Mutating an antibody Fv against the toxin RelE

The target is the bacterial addiction module toxin RelE: MRIIARSTLREFWQLHADAEQPLKAWFQDVRNLKWTSPADIKAIYANASILPNNRVVFNIKGNNYRIIVHVRYDLGIVFIRFVGTHQEYDNIEATTI

The starting Fv, with each chain numbered sequentially: VH: EVQLVQSGAEVKKPGSSVKVSCKASGGTFSNYIVSWVRQAPGQGLEWMGGYNSLIGIINYAQKFQGRVTITADESTSTAYMELSSLRSEDTAVYYCARLPRSSFLGIITPDSLIDYWGQGTLVTVSS VL: DIQMTQSPSSLSASVGDRVTITCRASQSDISEFNWYQQKPGKAPKLLIYDDILLQSGVPSRFSGSGSGTDFTLTISSLQPEDFATYYCQQVSDKTHTFGQGTKLEIK

In silico complex, binder last:
């Protein structure tokens, strides 16, 4: 999958140093995967949440951090809509972000 | 409406310094990258340095390291670039720009996805 | 600093032509690639950000492509108002380096 935007991850781990290696690992894994449906994601990321409007929520470093993406399966693109702490996630609408 | 308004044109002697101001009206530099870019007559764009207010870091292009100082005053929404030890080849138009950013740590308004550029400041270095 | 090699340095084309401009980065770091248009006497204007995303108000004849170190700006059907100089830019955590520019002249 192509991932947009890489700088969003980098800016986050510059503020949260313990997220750097988990986010780099997530980025490398997703970059090397091909997703055609939500089932492809759940097959590898059993703890990912599949949401309406092609949104997916990933847990990073256990429950510490979350990524919300918008997946365009037709384009092979993953748009990063949010990266933050669990607490920051509770204040957003994942299906519309 | 966000506007970046730069200080006026300046004529400087070799060996002196210049300080260009860039004021954001109708907006802010907070949580954005402010970039300083120059363009000599008939030449391309040259990045000088930038201030990432989201993470509080200033970076300079290697060519200008030691001669350029970038500062900001958040209370007045004004960014500054000072270039010292001026030479004739420093004659250029100097731009400030606020780069767009994607959603991060919160809701970003539509104007946060727009790049804003100052009008440019001509600095002429001549004896 | 990451070096950006942009080509060609100048280009002449006719209205309706397909135009491509290329840019190569010296490193395949985690960075974003942008494309700018600059008309004489004006500040640069962002066209493409994050490699492929079209900026608001930019006509759909403009597109970005590429990944890693090799990036391309394409104008699918050149219009008279597209006479300008075009710049690529990489944005990493440290530097925001520009290419040398491509001057596009309309025949």
């Amino acid at each position: 999958m192509r991932i947009i935007a890489r700088s969003t991850l980098r800016e986050f781990w510059q503020l949260h140093a313990d997220a750097e290696q988990p986010l780099k690992a997530w980025f490398q894994d997703v970059r090397n995967l091909k997703w055609t449906s939500p089932a492809d994601i759940k097959a590898i990321y059993a703890n990912a949440s599949i949401l309406p409007n092609n949104r997916v929520v990933f847990n990073i470093k256990g429950n510490n951090y979350r990524i919300i993406v918008h997946v365009r399966y037709d384009l092979g693109i993953v748009f990063i809509r949010f990266v933050g702490t669990h607490q920051e996630y509770d204040n957003i609408e994942a299906t519309t972000i | 409406e966000v506007q970046l308004v730069q200080s006026g044109a300046e004529v400087k002697k070799p060996g002196s310094s210049v300080k260009v101001s860039c004021k954001a009206s109708g907006g802010t530099f907070s949580n954005y990258i402010v970039s300083w870019v120059r363009q000599a007559p008939g030449q391309g764009l040259e990045w000088m340095g930038g201030y990432n207010s989201l993470i509080g870091i200033i970076n300079y292009a290697q060519k200008f390291q030691g001669r350029v100082t970038i500062t900001a005053d958040e209370s007045t929404s004004t960014a500054y670039m000072e270039l010292s030890s001026l030479r004739s080849e420093d004659t250029a138009v100097y731009y400030c720009a606020r780069l767009p950013r994607s959603s991060f740590l919160g809701i970003i308004t539509p104007d946060s996805l727009i790049d804003y550029w100052g009008q440019g400041t001509l600095v002429t270095v001549s004896s | 600093d990451i070096q950006m090699t942009q080509s060609p340095s100048s280009l002449s084309a006719s209205v309706g032509d397909r135009v491509t401009i290329t840019c190569r980065a010296s490193q395949s770091d985690i960075s974003e690639f942008n494309w700018y248009q600059q008309k004489p006497g004006k500040a640069p204007k962002l066209l493409i950000y994050d490699d492929i995303l079209l900026q608001s108000g930019v006509p759909s004849r403009f597109s970005g492509s590429g990944s890693g170190t090799d990036f391309t700006l394409t104008i699918s059907s050149l219009q008279p108002e597209d006479f300008a100089t075009y710049y690529c830019q990489q944005v990493s955590d440290k530097t925001h380096t520009f290419g040398q520019g491509t001057k596009l002249e309309i025949k």

Nothing here is measured in the lab; all structures and effects on binding are a model's predictions.

1. The first mutant carries light I30L, in CDR-L1. The starting design has no reliable placement on RelE, so the contacts of light I30 are unknown. Does this mutation improve the predicted fit? Result: Yes, predicted binding improves greatly, and the mutant becomes the parent sequence. Light L30 rests against target W13, K24 and F27, and its backbone hydrogen-bonds to target R10. Leucine branches farther from the backbone than isoleucine, which probably suits this partly aromatic patch on the target's helices.

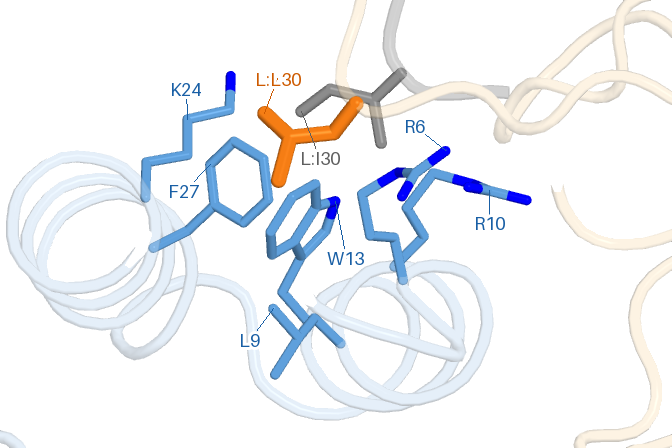
Light I30L, with the old side chain in gray, the new one in orange, and target R6, L9, R10, W13, K24 and F27 in blue. Only one of the repeated predictions is pictured each time, with dashes for its possible hydrogen bonds; a bond that most other predictions lack is treated as absent in the text.

2. Heavy T28S removes a methyl group from a CDR-H1 residue that has no consistent contact with RelE. Is the mutant predicted to be better, worse or tied? Result: Roughly tied, so the parent sequence stays. Serine makes no lasting contact either, which likely explains why the change matters so little.

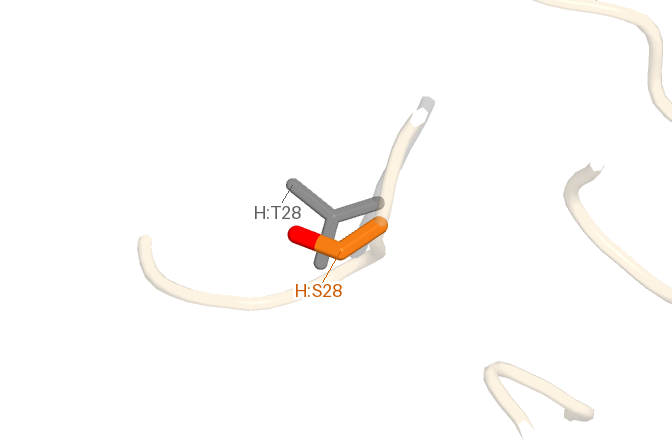
Heavy T28S, with no target residue near enough to draw.

3. Heavy L105G removes a CDR-H3 side chain that lies against target F82. Is the effect on predicted affinity enhancing, neutral or detrimental? Result: About neutral, and the mutation is not kept. Glycine only grazes target F82 and I92, and heavy R101 loses its salt bridge to target E11. These losses cost surprisingly little, suggesting that the contact with target F82 adds little in this parent sequence.

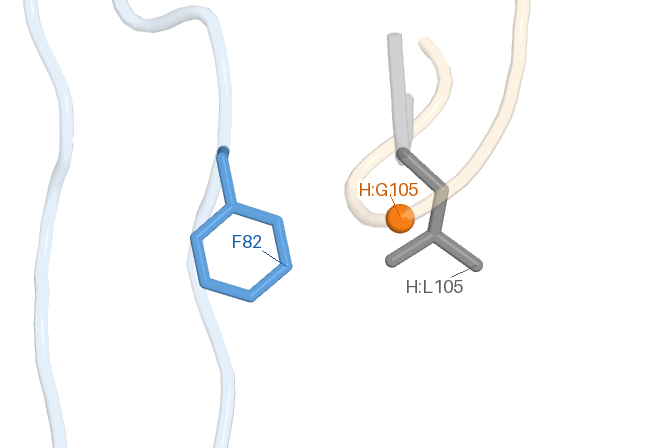
Heavy L105G beside target F82.

4. Light D93N turns an acid into an amide in CDR-L3, where the aspartate leans on target R10. True or false: this boosts predicted affinity? Result: True, it goes up, and this mutant is the new parent sequence. Light N93 lies against target R10 and Q14 and hydrogen-bonds to both, including the backbone of R10, while light L30 loses contact with target K24. Asparagine can donate hydrogen bonds as well as accept them, which plausibly serves this site better than a negative charge.

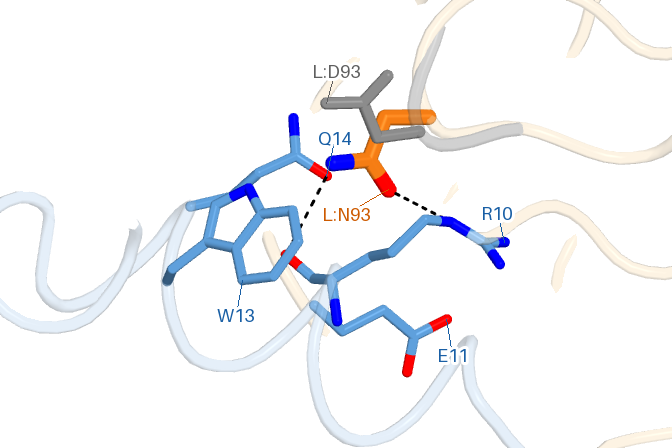
Light D93N with target R10, E11, W13 and Q14.

5. Light S31D adds a charge in CDR-L1, at a residue whose backbone hydrogen-bonds to target R6. Might it reduce the modelled hold on RelE? Result: Yes, the modelled hold is much reduced, and serine stays. The mutant has no dependable bound arrangement. A backbone bond does not explain this sensitivity, but nearby target arginines are evidently no guarantee that an acid will help.

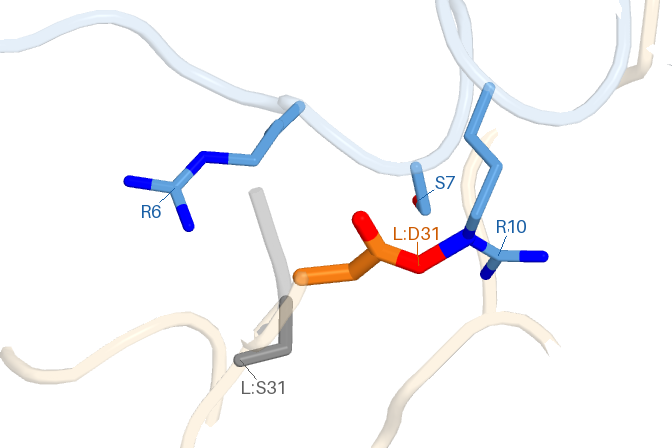
Light S31D with target R6, S7 and R10.

6. Light L53G removes a CDR-L2 side chain that sits against I4, on a strand of the target. Does it improve predicted complementarity? Result: No, predicted binding worsens sharply, and leucine is retained. The model can no longer place the Fv with confidence. Losing the hydrophobic contact is a likely cause, and glycine may also loosen the loop.

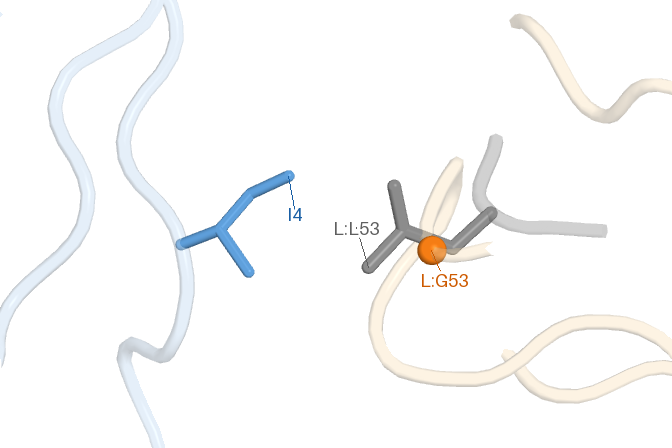
Light L53G beside target I4.

7. Light D50M puts a longer, nonpolar side chain at another CDR-L2 position touching target I4. Which tag fits the prediction: better, worse or tie? Result: Worse, so the parent sequence stands. Methionine still touches target I4, but light E32 trades its salt bridge to target R10 and its packing against S7 for a contact with A5 and a hydrogen bond to S7. Heavy F104 leaves target T8 and gains a main-chain hydrogen bond with target V83. The lost salt bridge may outweigh the gains.

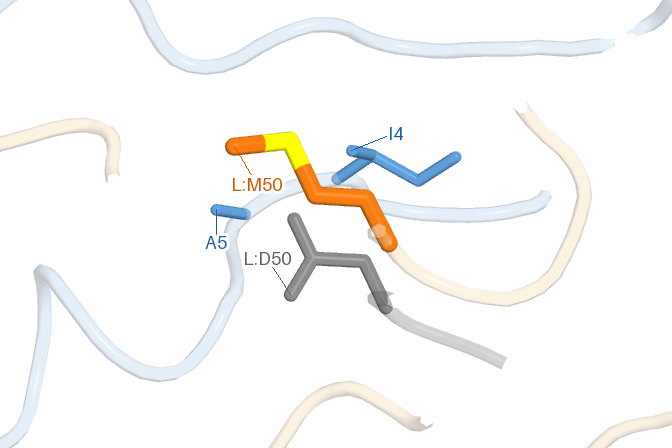
Light D50M with target I4 and A5.

8. Heavy F104Q replaces a CDR-H3 aromatic ring, nestled against target T8, F12 and L15, with a polar amide. Would you class its effect on computed affinity as enhancing, neutral or detrimental? Result: Enhancing, and the mutation joins the parent sequence. Heavy Q104 lies along target R81 and hydrogen-bonds through its backbone to target T8. Heavy S103 now touches target S7 and hydrogen-bonds to target E11, which heavy L105 also contacts. Removing the ring probably lets this whole stretch of loop settle against the helix.

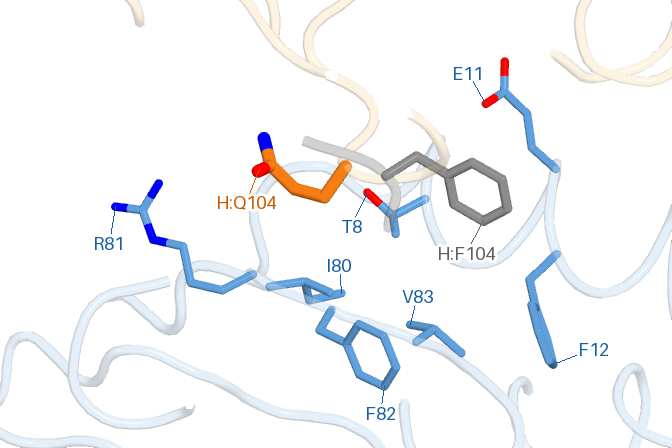
Heavy F104Q with target T8, E11, F12, I80, R81, F82 and V83.

9. Light L30I restores the starting residue where leucine touches target R10, W13, K24 and F27 and makes a backbone hydrogen bond to R10. True or false: predicted affinity rises? Result: False; it falls steeply, and leucine stays. As at the start, no reliable complex emerges. Since the two residues are isomers, shape appears to decide the matter, and the other retained mutations do not compensate.

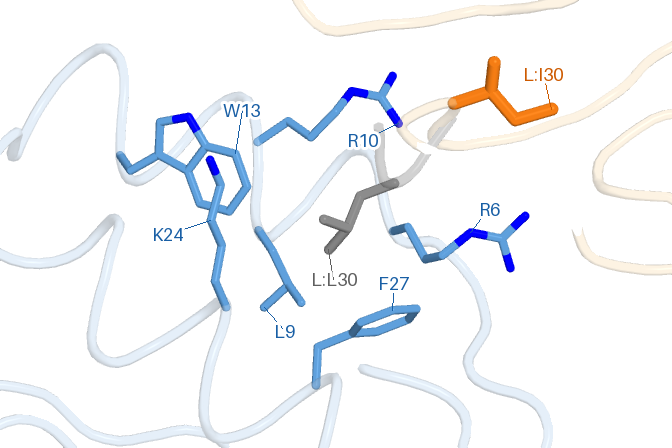
Light L30I laid onto the parent's pose, with target R6, L9, R10, W13, K24 and F27.

10. Light N93D brings back the acid where asparagine touches and hydrogen-bonds to target R10 and Q14. Does that loosen the predicted hold? Result: Yes, by a wide margin, so asparagine is kept. Aspartate still touches target R10 but makes none of those hydrogen bonds. Heavy S103 also loses contact with target S7, and heavy Q104 its backbone bond to target T8. This supports the inference that the amide's hydrogen bonding is what counts here.

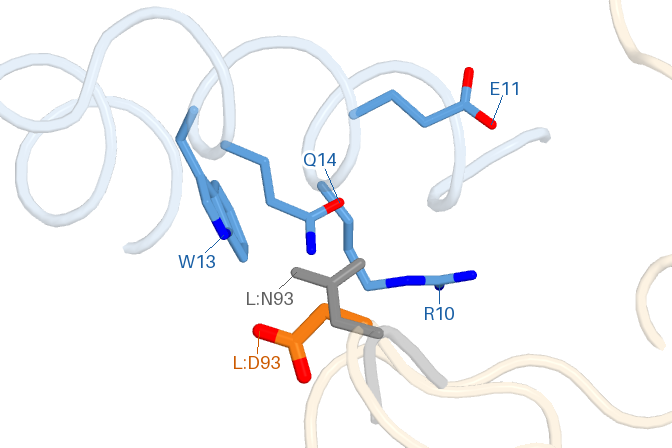
Light N93D with target R10, E11, W13 and Q14.

11. Light E32H alters a CDR-L1 glutamate that lies against target R6 and S7, hydrogen-bonds to their backbone and forms a salt bridge with target R10. Does histidine improve the modelled fit? Result: No, predicted binding is far worse, and the parent sequence is unchanged. The mutant's position on RelE becomes uncertain. Histidine is shorter and mostly neutral, so it probably cannot engage both the backbone and the arginine as a carboxylate does.

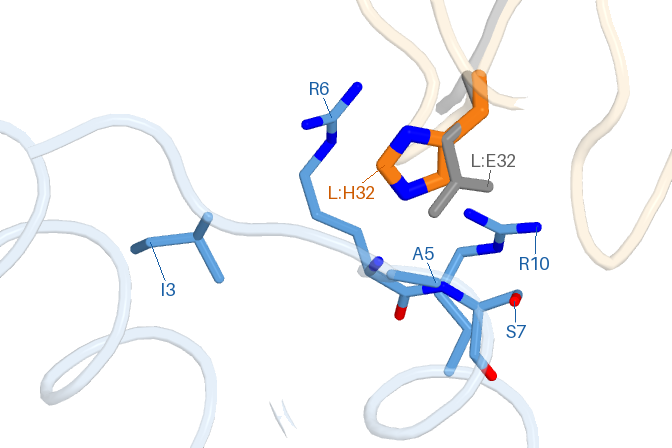
Light E32H laid onto the parent's pose, with target I3, A5, R6, S7 and R10.

12. Heavy L105M swaps in an unbranched side chain for the CDR-H3 leucine, which now rests on target E11 and F12. Is the prediction better, worse or a tie? Result: Worse, and the mutant is dropped. Methionine contacts target F82 instead, while heavy S103 loses target S7 and E11, and heavy Q104 its bond to target T8. Although glycine is tolerated here in an earlier parent sequence, leucine may now help hold the rearranged loop against the helix.

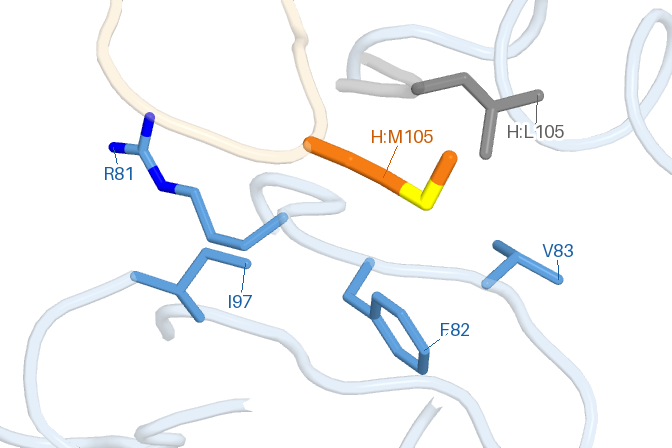
Heavy L105M, with the parent laid onto the mutant's pose, near target R81, F82, V83 and I97.

13. Light S31G removes the side chain of the CDR-L1 serine whose backbone bonds to target R6. Is this enhancing, neutral or detrimental for predicted affinity? Result: Strongly detrimental, so serine remains. The bond to target R6 survives, but heavy I55 and I57 lose target Q14. Heavy S103 moves from target S7 to T8, and heavy S102 gains a backbone bond to target R81. Added flexibility might alter how the Fv sits, though the local contacts do not explain the loss.

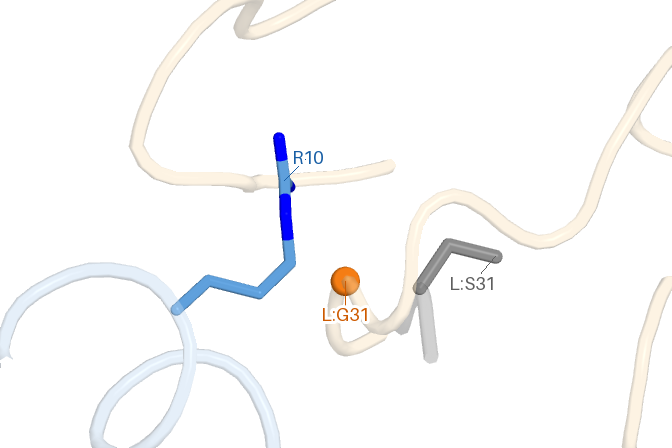
Light S31G beside target R10.

14. Light S31I puts a bulky, branched side chain on that same backbone link to target R6. True or false: this raises computed affinity? Result: False; it drops a long way, and the parent sequence stays. The backbone bond again persists, and light L30 and E32 gain contacts with target R6 and A5, respectively. However, heavy S103 loses target S7, and heavy Q104 its bond to target T8. With aspartate, glycine and isoleucine all faring badly, the position seems to need a small, neutral, polar side chain.

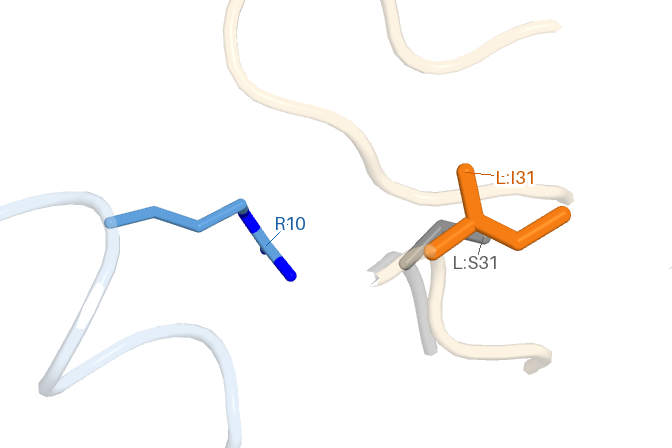
Light S31I beside target R10.

15. Heavy S103G removes the CDR-H3 side chain at a position that touches target S7 and hydrogen-bonds to target E11. Would you expect a weaker hold? Result: Yes, the predicted hold is reduced, and serine is retained. Glycine makes a backbone hydrogen bond to target T8, while heavy Q104 loses its own. The serine hydroxyl probably helps position the loop through target E11.

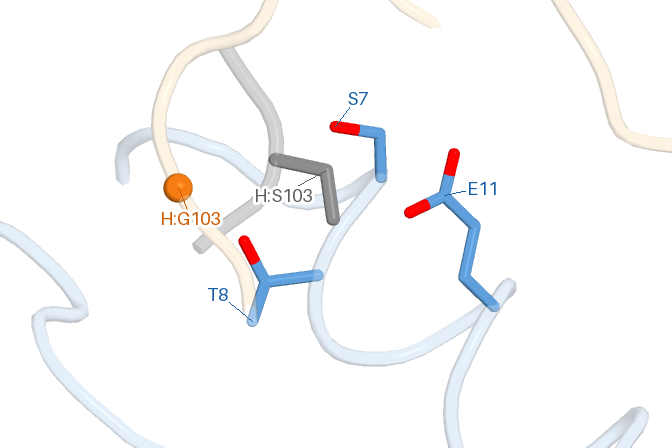
Heavy S103G with target S7, T8 and E11.

16. Light I52R introduces a positive charge in CDR-L2, where isoleucine lies against target R2 and I4. Does it improve predicted complementarity? Result: No, predicted binding worsens greatly, and isoleucine stays. The model finds no convincing placement. Arginine likely gives up a snug nonpolar contact while being repelled by target R2.

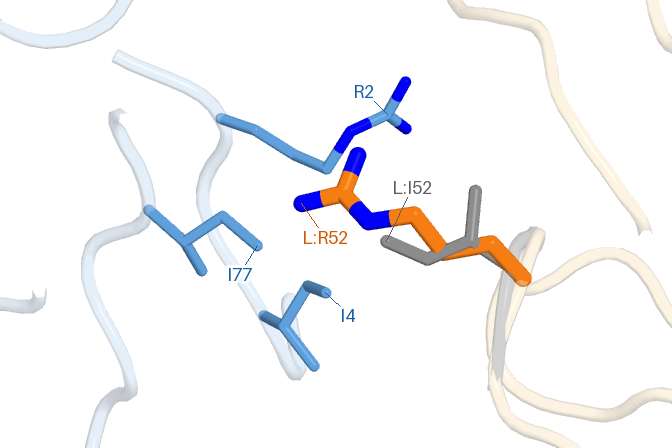
Light I52R laid onto the parent's pose, with target R2, I4 and I77.

17. Heavy S103T adds a methyl group to the serine that contacts target S7 and E11, keeping its hydroxyl. How would you tag the prediction: better, worse or tie? Result: Worse, so the mutation is not kept. Threonine instead hydrogen-bonds to the backbone of target I80 and touches target R81. Heavy Q104 loses target T8 and R81, and heavy L105 loses target E11. Taken with the glycine result, this suggests that the loop needs a hydroxyl here without extra bulk.

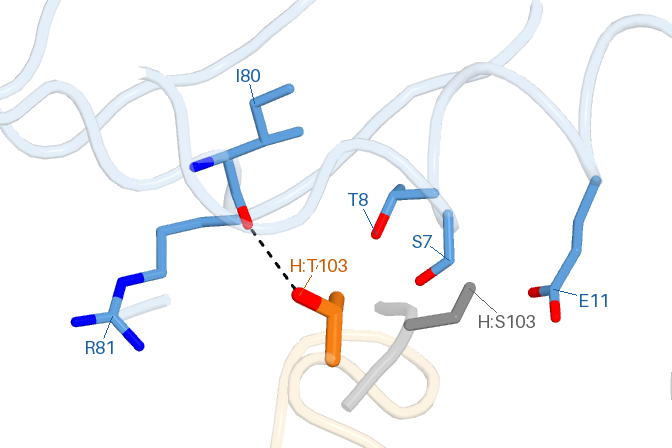
Heavy S103T with target S7, T8, E11, I80 and R81.

The best design overall is mutant 8, which combines light I30L/D93N with heavy F104Q. It has a confidently modelled interface and is predicted to bind far better than the start.

Its sequence is: VH: EVQLVQSGAEVKKPGSSVKVSCKASGGTFSNYIVSWVRQAPGQGLEWMGGYNSLIGIINYAQKFQGRVTITADESTSTAYMELSSLRSEDTAVYYCARLPRSSQLGIITPDSLIDYWGQGTLVTVSS VL: DIQMTQSPSSLSASVGDRVTITCRASQSDLSEFNWYQQKPGKAPKLLIYDDILLQSGVPSRFSGSGSGTDFTLTISSLQPEDFATYYCQQVSNKTHTFGQGTKLEIK

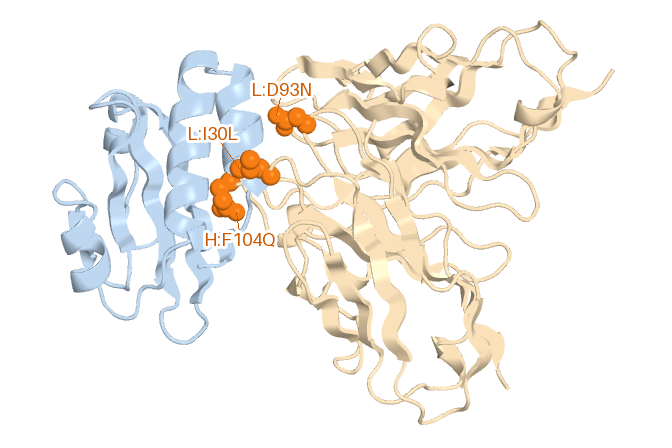
The whole final complex, with RelE in pale blue, the Fv in pale orange, and the side chains of light I30L/D93N and heavy F104Q as orange spheres.

Against RelE's helices, the predictions favor leucine at light 30 for the patch around target W13 and F27, serine at light 31, glutamate at light 32 for target R10 and the nearby backbone, and asparagine at light 93 for target R10 and Q14. On the strand bearing target R2 and I4, they favor aliphatic side chains at light 52 and 53, and aspartate over methionine at light 50. Light D51 forms modelled salt bridges with target R2 and R6, though no mutant tests it.

In CDR-H3, the predictions favor serine, glutamine and leucine at heavy 103 to 105, set against target S7, T8, E11, F12 and R81, with heavy R101 pairing with target E11. They disfavor beta-branching at light 30, light 31 and heavy 103, glycine at light 31, light 53 and heavy 103, acids at light 31 and 93, and a positive charge facing target R2. Even conservative swaps deserve caution if they draw CDR-H3 away from its contacts on the helix.